# Mutating a minibinder against a tail assembly chaperone

The target is a tail assembly chaperone from Microbacteriaceae.

Target sequence: MVYEVPASKASVDQNVFTFKIPGDRRTHKVPKLRFIKPSLMREMDAQANRIDRVYALLEHYVPGVVDKFESLDQLEALYENWAKESGVSVGESSASSES

Starting binder: GPNVNFSLVEQRYIGSIVDILFMRLGKSTDEKKIRKFLKKFEKNFSKEVLEESLKEYLKEVKELQKQ

Predicted starting complex, target first:
């Protein structure tokens, strides 16, 4: 009997963080943080510069998108909301209740 | 060995929240300010994850102040 690793759920809509950048009409998608490729996370953790960690994530999933940000503040706001929405999909009973 | 109170997923969240704290608050050690900022995450993350993020952030700020 061989254990089969389940397919990744990274592309399921509820596991994707979606964003738009001013001046870019496209909608961009990245996996929520739980679903980031593990080897990429390891590469990120090796980087001392925290902004470079975010660049690495964005360049992997949406090549070229970093050039569309006009300020570091926009990038920081993007990552803050990416992280915030990533927690909702974890399913903790204290999290995300709409009531 | 390492502190394994947190799953790998939780450790990822803690790392990301710490990075965000640095990006948004710089090197502030004002715990009241940090906790006020972290309130926006309370619906999305467990209390344990947020407390560990606060602890790791302050630890890293303290290490930087030794430079």
């Amino acid at each position: 009997m061989v254990y089969e690793v389940p397919a990744s759920k990274a592309s399921v809509d509820q596991n994707v963080f979606t964003f738009k950048i001013p001046g870019d009409r496209r909608t961009h998608k990245v996996p929520k943080l739980r679903f980031i490729k593990p080897s990429l996370m390891r590469e990120m953790d090796a980087q001392a510069n925290r902004i470079d960690r975010v660049y690495a994530l964005l360049e992997h999933y949406v090549p070229g998108v970093v050039d569309k940000f006009e300020s570091l503040d926009q990038l920081e706001a993007l990552y803050e909301n990416w992280a915030k929405e990533s927690g909702v999909s974890v399913g903790e009973s204290s999290a995300s209740s709409e009531s | 060995g390492p502190n394994v109170n947190f799953s790998l997923v939780e450790q990822r969240y803690i790392g990301s929240i710490v990075d965000i704290l640095f990006m948004r608050l710089g090197k502030s050690t004002d715990e009241k300010k940090i906790r006020k900022f972290l309130k926006k995450f309370e619906k999305n993350f467990s209390k344990e994850v947020l407390e560990e993020s606060l602890k790791e952030y302050l630890k890293e700020v303290k290490e930087l102040q030794k430079q």

All structures and binding effects here are inferred by computation rather than observed.

## Round 1: R12V and K40R

After R12V and K40R, the binder is predicted to bind tighter. In helix 1, Val12 gives up the arginine's salt bridge to target Asp45 but still rests on target Leu33 and Met41, a greasy patch suited to valine. In helix 2, Arg40 keeps the bridge to target Glu80 and now also lies against target Lys84. Nearby, binder Gly15 and Val18 engage target Arg50, while binder Met23 and Arg24 shed some contacts. Either mutation could be responsible, and both enter the template, the best design so far.

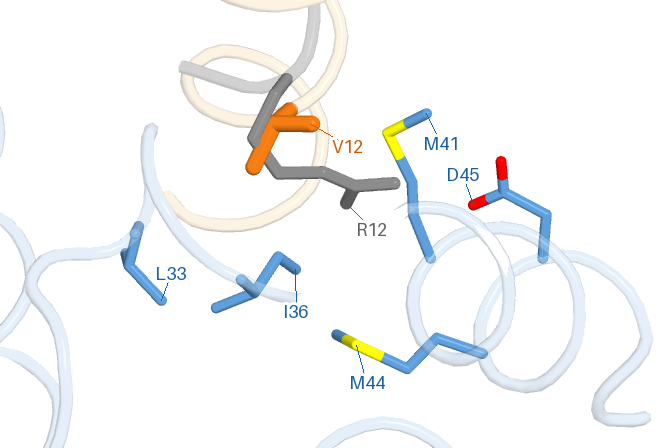
R12V beside target Leu33, Met41 and Asp45, with the old side chain gray, the new one orange and target residues blue. Here and below, any dashes link polar atoms that lie close in one sampled model; a bond that most other predictions lack is treated as absent in the text.

## Round 2: P2S, K59E and V61A

With P2S, K59E and V61A, the binder is predicted to hold the target far more loosely than the template does. Position 2 is in a loop, the others are in helix 3, and none steadily touches the target before or after. Binder Gly15 and Val18 let go of target Arg50, suggesting an indirect effect whose origin the contacts don't reveal. The template stands.

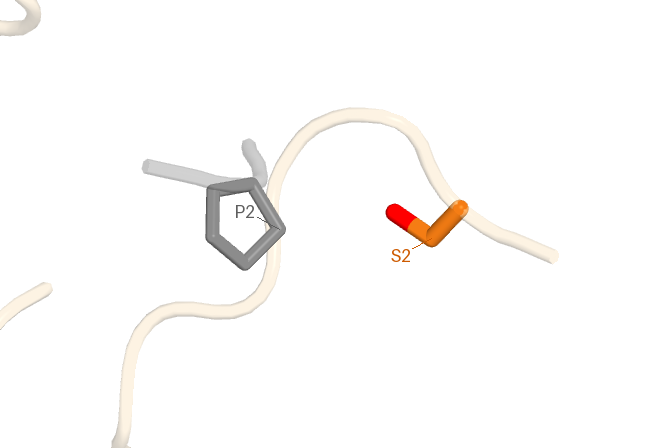
P2S, with the old binder laid onto the new pose and no target residue close enough to draw.

## Round 3: V4E, G15N and L25F

If the binder acquires V4E, G15N and L25F, the modelled complex is more stable. In helix 1, Gly15 can hydrogen-bond to target Arg50 only through its backbone; Asn15 keeps that bond and adds its side-chain amide. That is the most visible explanation, though it isn't isolated. Loop position 4 and helix 1 position 25 stay off the interface. All three carry forward.

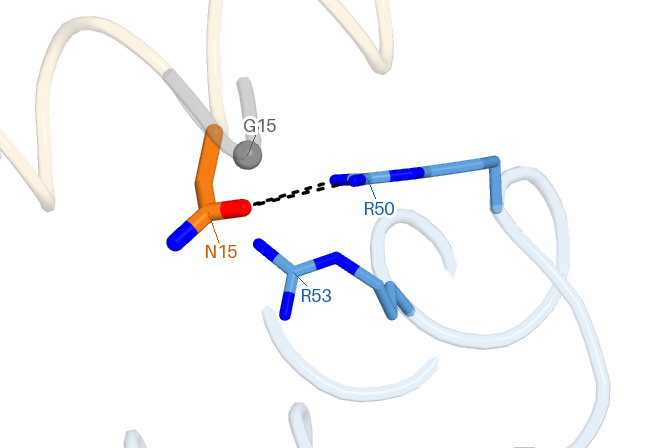
G15N with target Arg50 and Arg53.

## Round 4: R40L, F41L and E60D

The binder takes R40L, F41L and E60D, and the predicted outcome is a steep decline. The variant can't be placed reliably, so only the old contacts guide us. Binder Arg40 and Phe41 sit against target Glu80 and Lys84, and leucines supply neither the charge nor the broad ring. In helix 3, a shorter acid may struggle to keep Glu60's salt bridge to target Arg50. None is kept.

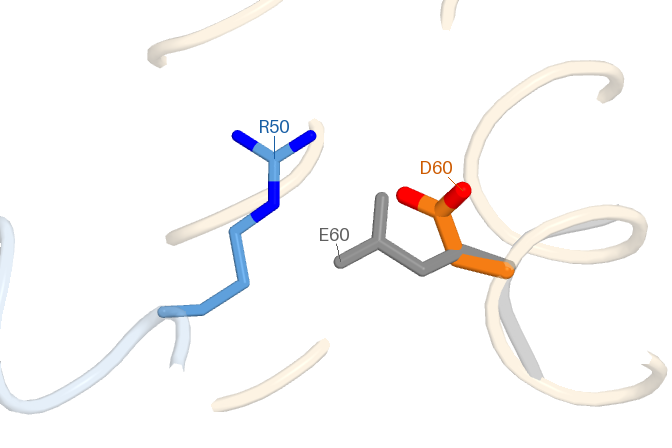
E60D near target Arg50, with the variant laid onto the template's pose.

## Round 5: N15S and S16A

After N15S and S16A in helix 1, the binder is expected to bind about as before. Ser15 retains only the backbone bond to target Arg50, and Ala16 trades a hydrogen bond to target Tyr79 for packing against it. Either these bonds matter little or a loss and a gain cancel. The template is unchanged.

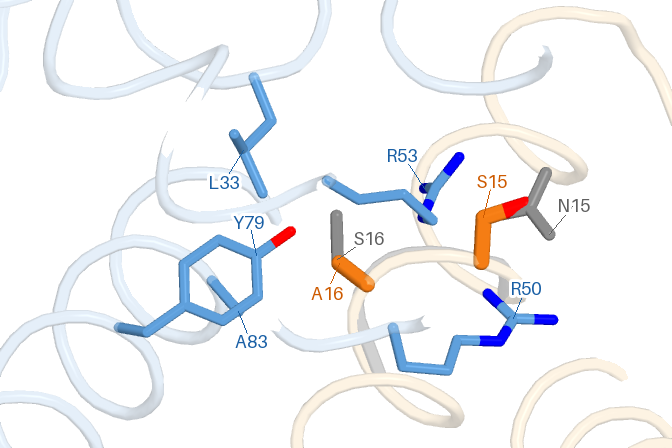
N15S and S16A with target Arg50, Arg53 and Tyr79.

## Round 6: D19M, F45M and S46R

With D19M, F45M and S46R, the binder is expected to grip far more loosely than the template, and no dependable pose emerges. Asp19 in helix 1 normally pairs with target Arg50 and Arg53 and hydrogen-bonds to target Tyr79, work for which neutral methionine is poorly equipped. In the loop after helix 2, F45M removes a ring covering target Ala83, Lys84 and Gly87, whereas Ser46 only grazes target Val90. All three are dropped.

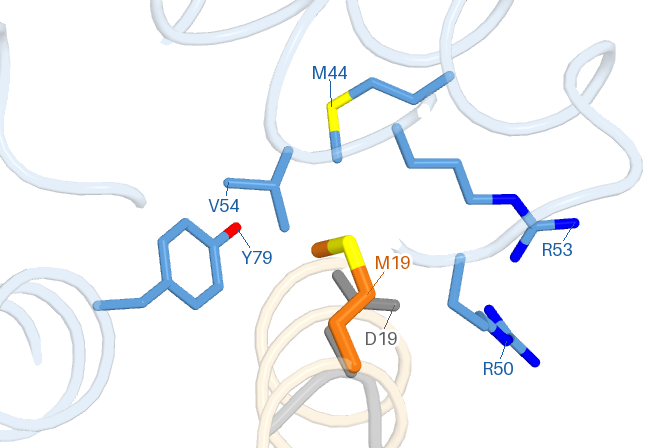
D19M among target Arg50, Arg53, Val54 and Tyr79.

## Round 7: Q11R, S16A and E56V

Given Q11R, S16A and E56V, the complex is predicted to be more stable. Ala16 again swaps the hydrogen bond to target Tyr79 for packing. Position 11 in helix 1 has no lasting contact either way, while Val56 in helix 3 just brushes target Arg50, where the glutamate had no steady partner. Alanine may help now that binder Asn15 is retained, but the other mutations could equally account for the gain. All three join the template.

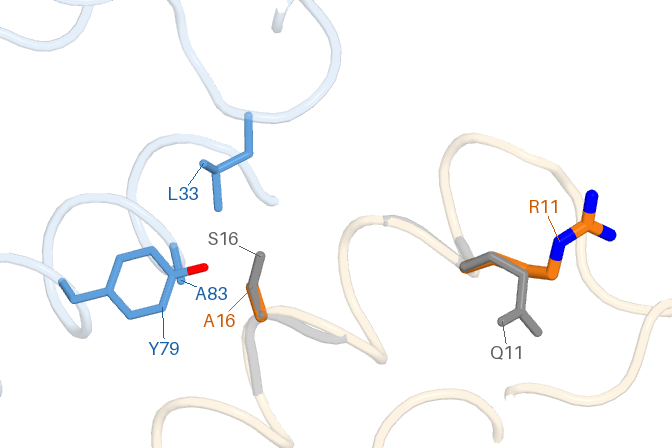
S16A and Q11R, shown with target Leu33, Tyr79 and Ala83.

## Round 8: N15Q and D19E

N15Q and D19E each lengthen a helix 1 side chain by a methylene, and the computed result is a large decline in binding. Gln15 leaves target Arg50 and hydrogen-bonds to target Asp45 instead. Glu19 still reaches target Arg50 and Tyr79 but loses the bridge to Arg53. The functional groups are unchanged, so reach seems to matter here. Neither is adopted.

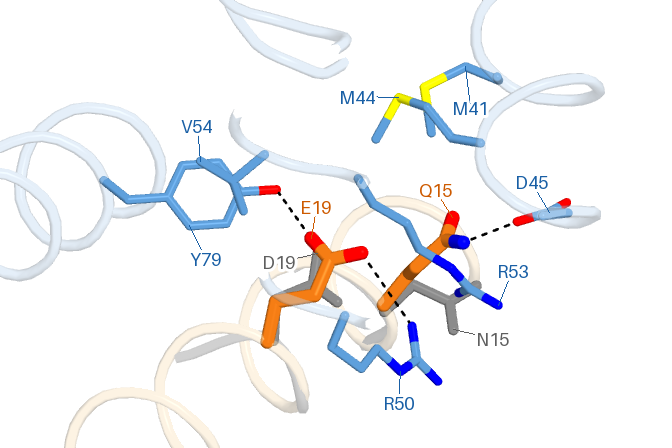
D19E and N15Q with target Asp45, Arg50, Arg53 and Tyr79.

## Round 9: V9S, Y13N and E60W

After V9S, Y13N and E60W, the binder is predicted to bind much more loosely. In helix 1, Val9 and Tyr13 both lean on target Arg34, and the tyrosine also covers target Ser86 and Gly87, bonding to the Ser86 backbone. Ser9 offers Arg34 a hydrogen bond instead, and Asn13 hardly reaches the target. Trp60 lies against target Arg50 but cannot replace the salt bridge. Any of these losses could contribute, and the template stays.

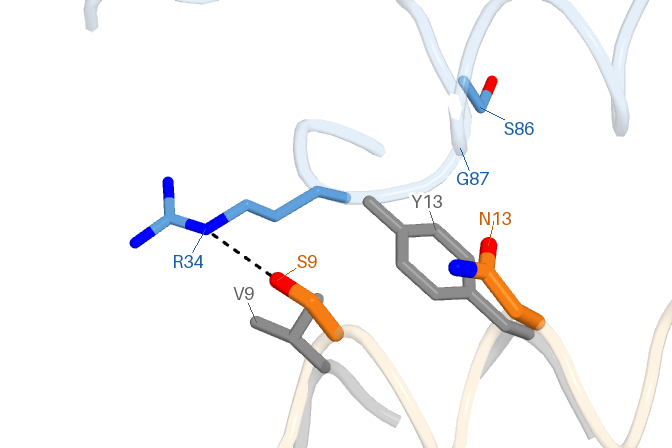
Y13N and V9S beside target Arg34, Ser86 and Gly87.

## Round 10: V12I, N15G and M23F

With V12I, N15G and M23F, all in helix 1, the modelled hold is looser than the template's. Ile12 touches the same residues as valine. Phe23 keeps methionine's contacts with target Leu75, Glu76 and Tyr79 and extends to Ile51 and Val54, while binder Asp19 loses touch with that valine. Gly15 forfeits the side-chain bond to target Arg50. That loss, or crowding by the ring, may outweigh the added packing, and the set is discarded.

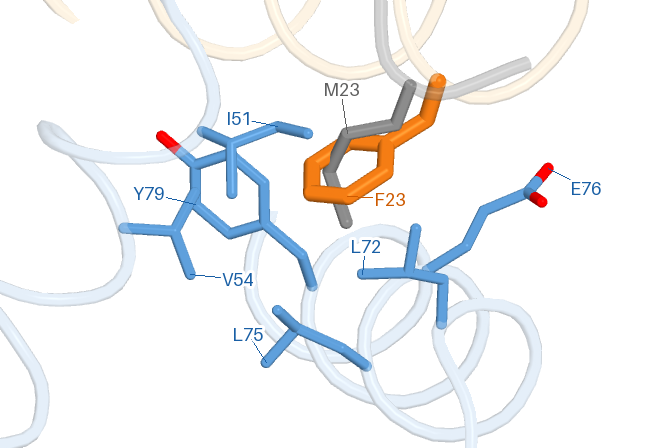
M23F among target Ile51, Val54, Leu75, Glu76 and Tyr79.

## Round 11: S53A, Q65L and K66A

If the binder gains S53A, Q65L and K66A, the complex is expected to be about as stable as before. These helix 3 positions make no persistent target contact in either form, which fits the neutral result. The template remains as it is.

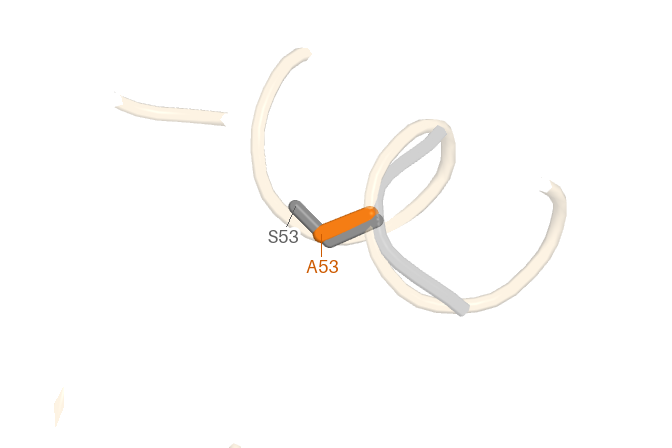
S53A, with no target residue near enough to show.

## Round 12: Y13D, L54V and K59E

The binder receives Y13D, L54V and K59E, and predicted binding declines. Asp13 keeps none of the tyrosine's contacts with target Arg34, Ser86 and Gly87, and binder Arg40 slips off target Lys84. Positions 54 and 59 in helix 3 remain outside the interface, so the missing ring is the likeliest cause. Nothing carries forward.

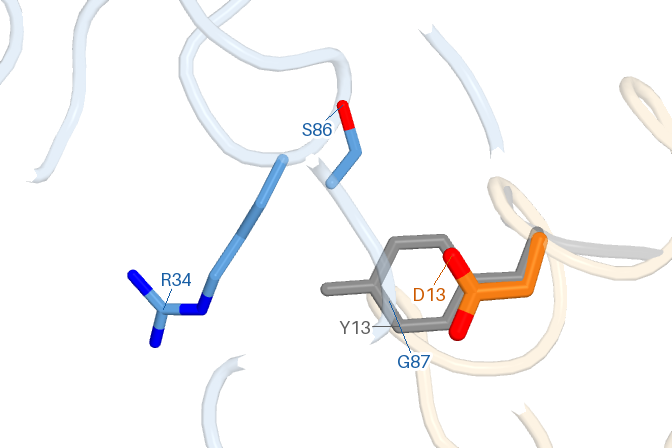
Y13D with target Arg34, Ser86 and Gly87.

## Round 13: V9D, D19F and F41R

After V9D, D19F and F41R, the binder is expected to bind far more weakly, and its position on the target is uncertain. Phe19 would put an uncharged ring where target Arg50 and Arg53 had an acid. Asp9 and Arg41 put charges where nonpolar side chains had packed, against target Arg34 and against target Glu80 and Lys84 respectively. The effects can't be separated, and the template holds.

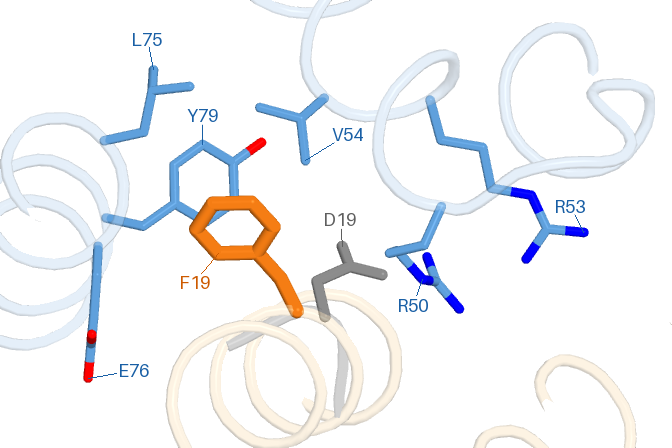
D19F with target Arg50, Arg53, Val54 and Tyr79.

## Round 14: I20F, R24N and K43Y

With I20F, R24N and K43Y, the binder is predicted to hold on much more loosely than the template. No trustworthy pose shows why. In helix 1, Ile20 fits against target Tyr79 and Glu80, where a ring may be too bulky, and asparagine cannot reproduce Arg24's salt bridge to target Glu76. Lys43 in helix 2 only skims target Val88. These are left behind.

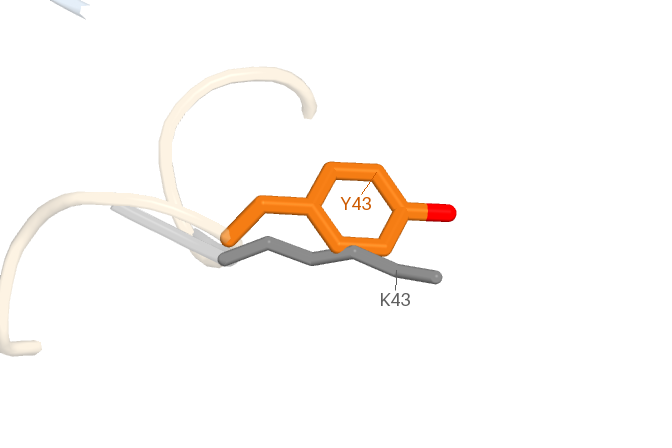
K43Y, with the variant laid onto the template's pose and no target residue within drawing range.

## Round 15: I20Y, F22E and N44K

Assuming the binder acquires I20Y, F22E and N44K, the complex is expected to be far less stable. The new contacts can't be read with confidence, but position 20 again receives a possibly oversized ring. F22E removes the helix 1 aromatic lying against target Arg50, and N44K removes the helix 2 amide bonded to the backbone of target Lys84. The template is retained.

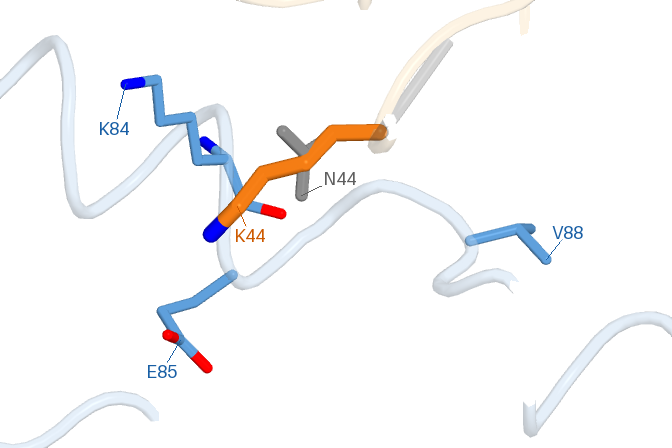
N44K near target Lys84, Glu85 and Val88, with the variant laid onto the template's pose.

## Round 16: D19V, F37R and V56Q

The mutations are D19V, F37R and V56Q, and the modelled outcome is a sharp fall in binding. Val19 touches target Arg50 and Tyr79 without any of aspartate's polar bonds, and binder Asn15 also releases that arginine, as does position 56. In helix 2, Arg37 forms salt bridges to target Glu76 and Glu80, which phenylalanine scarcely reached, but these apparently cannot compensate. None is retained.

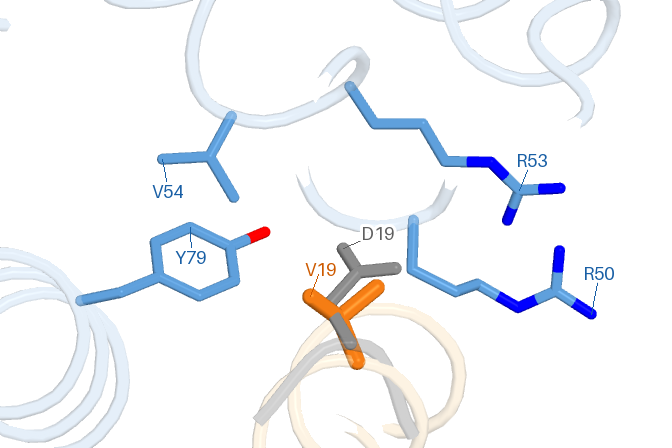
D19V beside target Arg50, Arg53, Val54 and Tyr79.

## Round 17: Y13L, I20M and F45Y

After Y13L, I20M and F45Y, the binder is predicted to bind more loosely. Leu13 still touches target Ser86 but loses the hydrogen bond, along with target Arg34 and Gly87. Met20 keeps isoleucine's partners. Tyr45 gains a bond to the backbone of target Ala83 but leaves Lys84. Contacts shift elsewhere too, so losing Tyr13 is only a plausible cause. The template is kept.

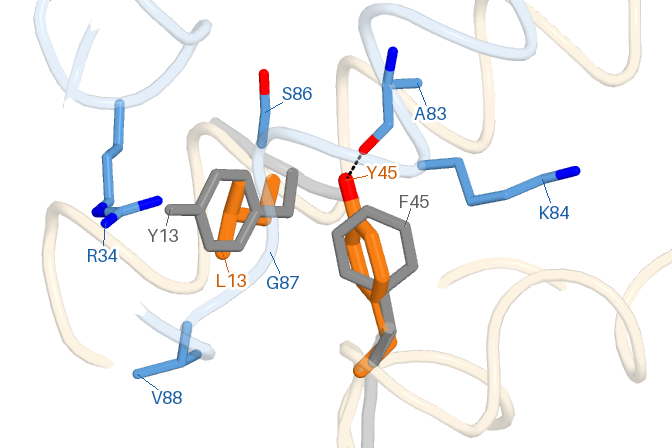
F45Y and Y13L with target Arg34, Ala83, Lys84, Ser86 and Gly87.

## The best design and what the target wants

The best design is the round 7 template, carrying V4E, Q11R, R12V, G15N, S16A, L25F, K40R and E56V. It is predicted to bind far better than the starting binder, with a confidently modelled interface.

Final sequence: GPNENFSLVERVYINAIVDILFMRFGKSTDEKKIRKFLKRFEKNFSKEVLEESLKVYLKEVKELQKQ

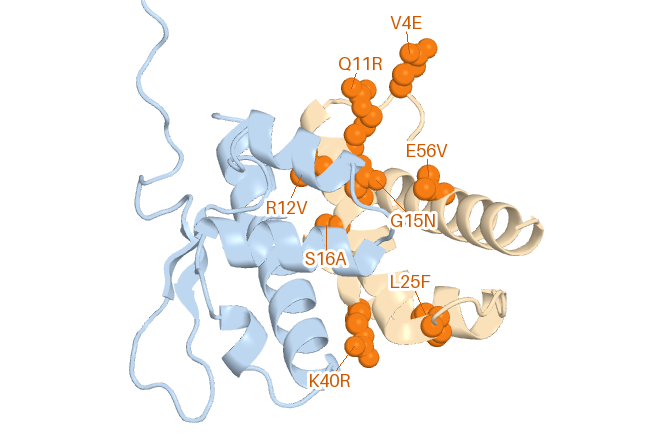
The whole final complex, with the target pale blue, the binder pale orange and side chains that differ from the start as orange spheres.

The predictions favor a binder organized around target Arg50, Arg53 and Tyr79. Binder Asp19 engages all of them, and every variant replacing it fares far worse, even with glutamate, although it is never mutated alone. Around target Arg50, the favored binder offers a short amide at 15, nonpolar packing from Val18 and Phe22, and an acid at Glu60.

Along the rest of helix 1, the models favor compact nonpolar residues at 9, 12 and 16, tyrosine at 13, and nonaromatic hydrophobes at 20 and 23. Binder Arg24 and Arg40 answer target Glu76 and Glu80, while binder Phe41, Asn44 and Phe45 gather around target Lys84 with rings and a backbone-binding amide.

The predictions argue against lengthening the polar pair at 15 and 19, removing the charge at 19, replacing Tyr13, or putting a ring at 20. New contacts elsewhere do not rescue the variants that disturb these sites. Since every round combines mutations, these preferences are firmest where the same pattern recurs, at binder positions 13 and 19.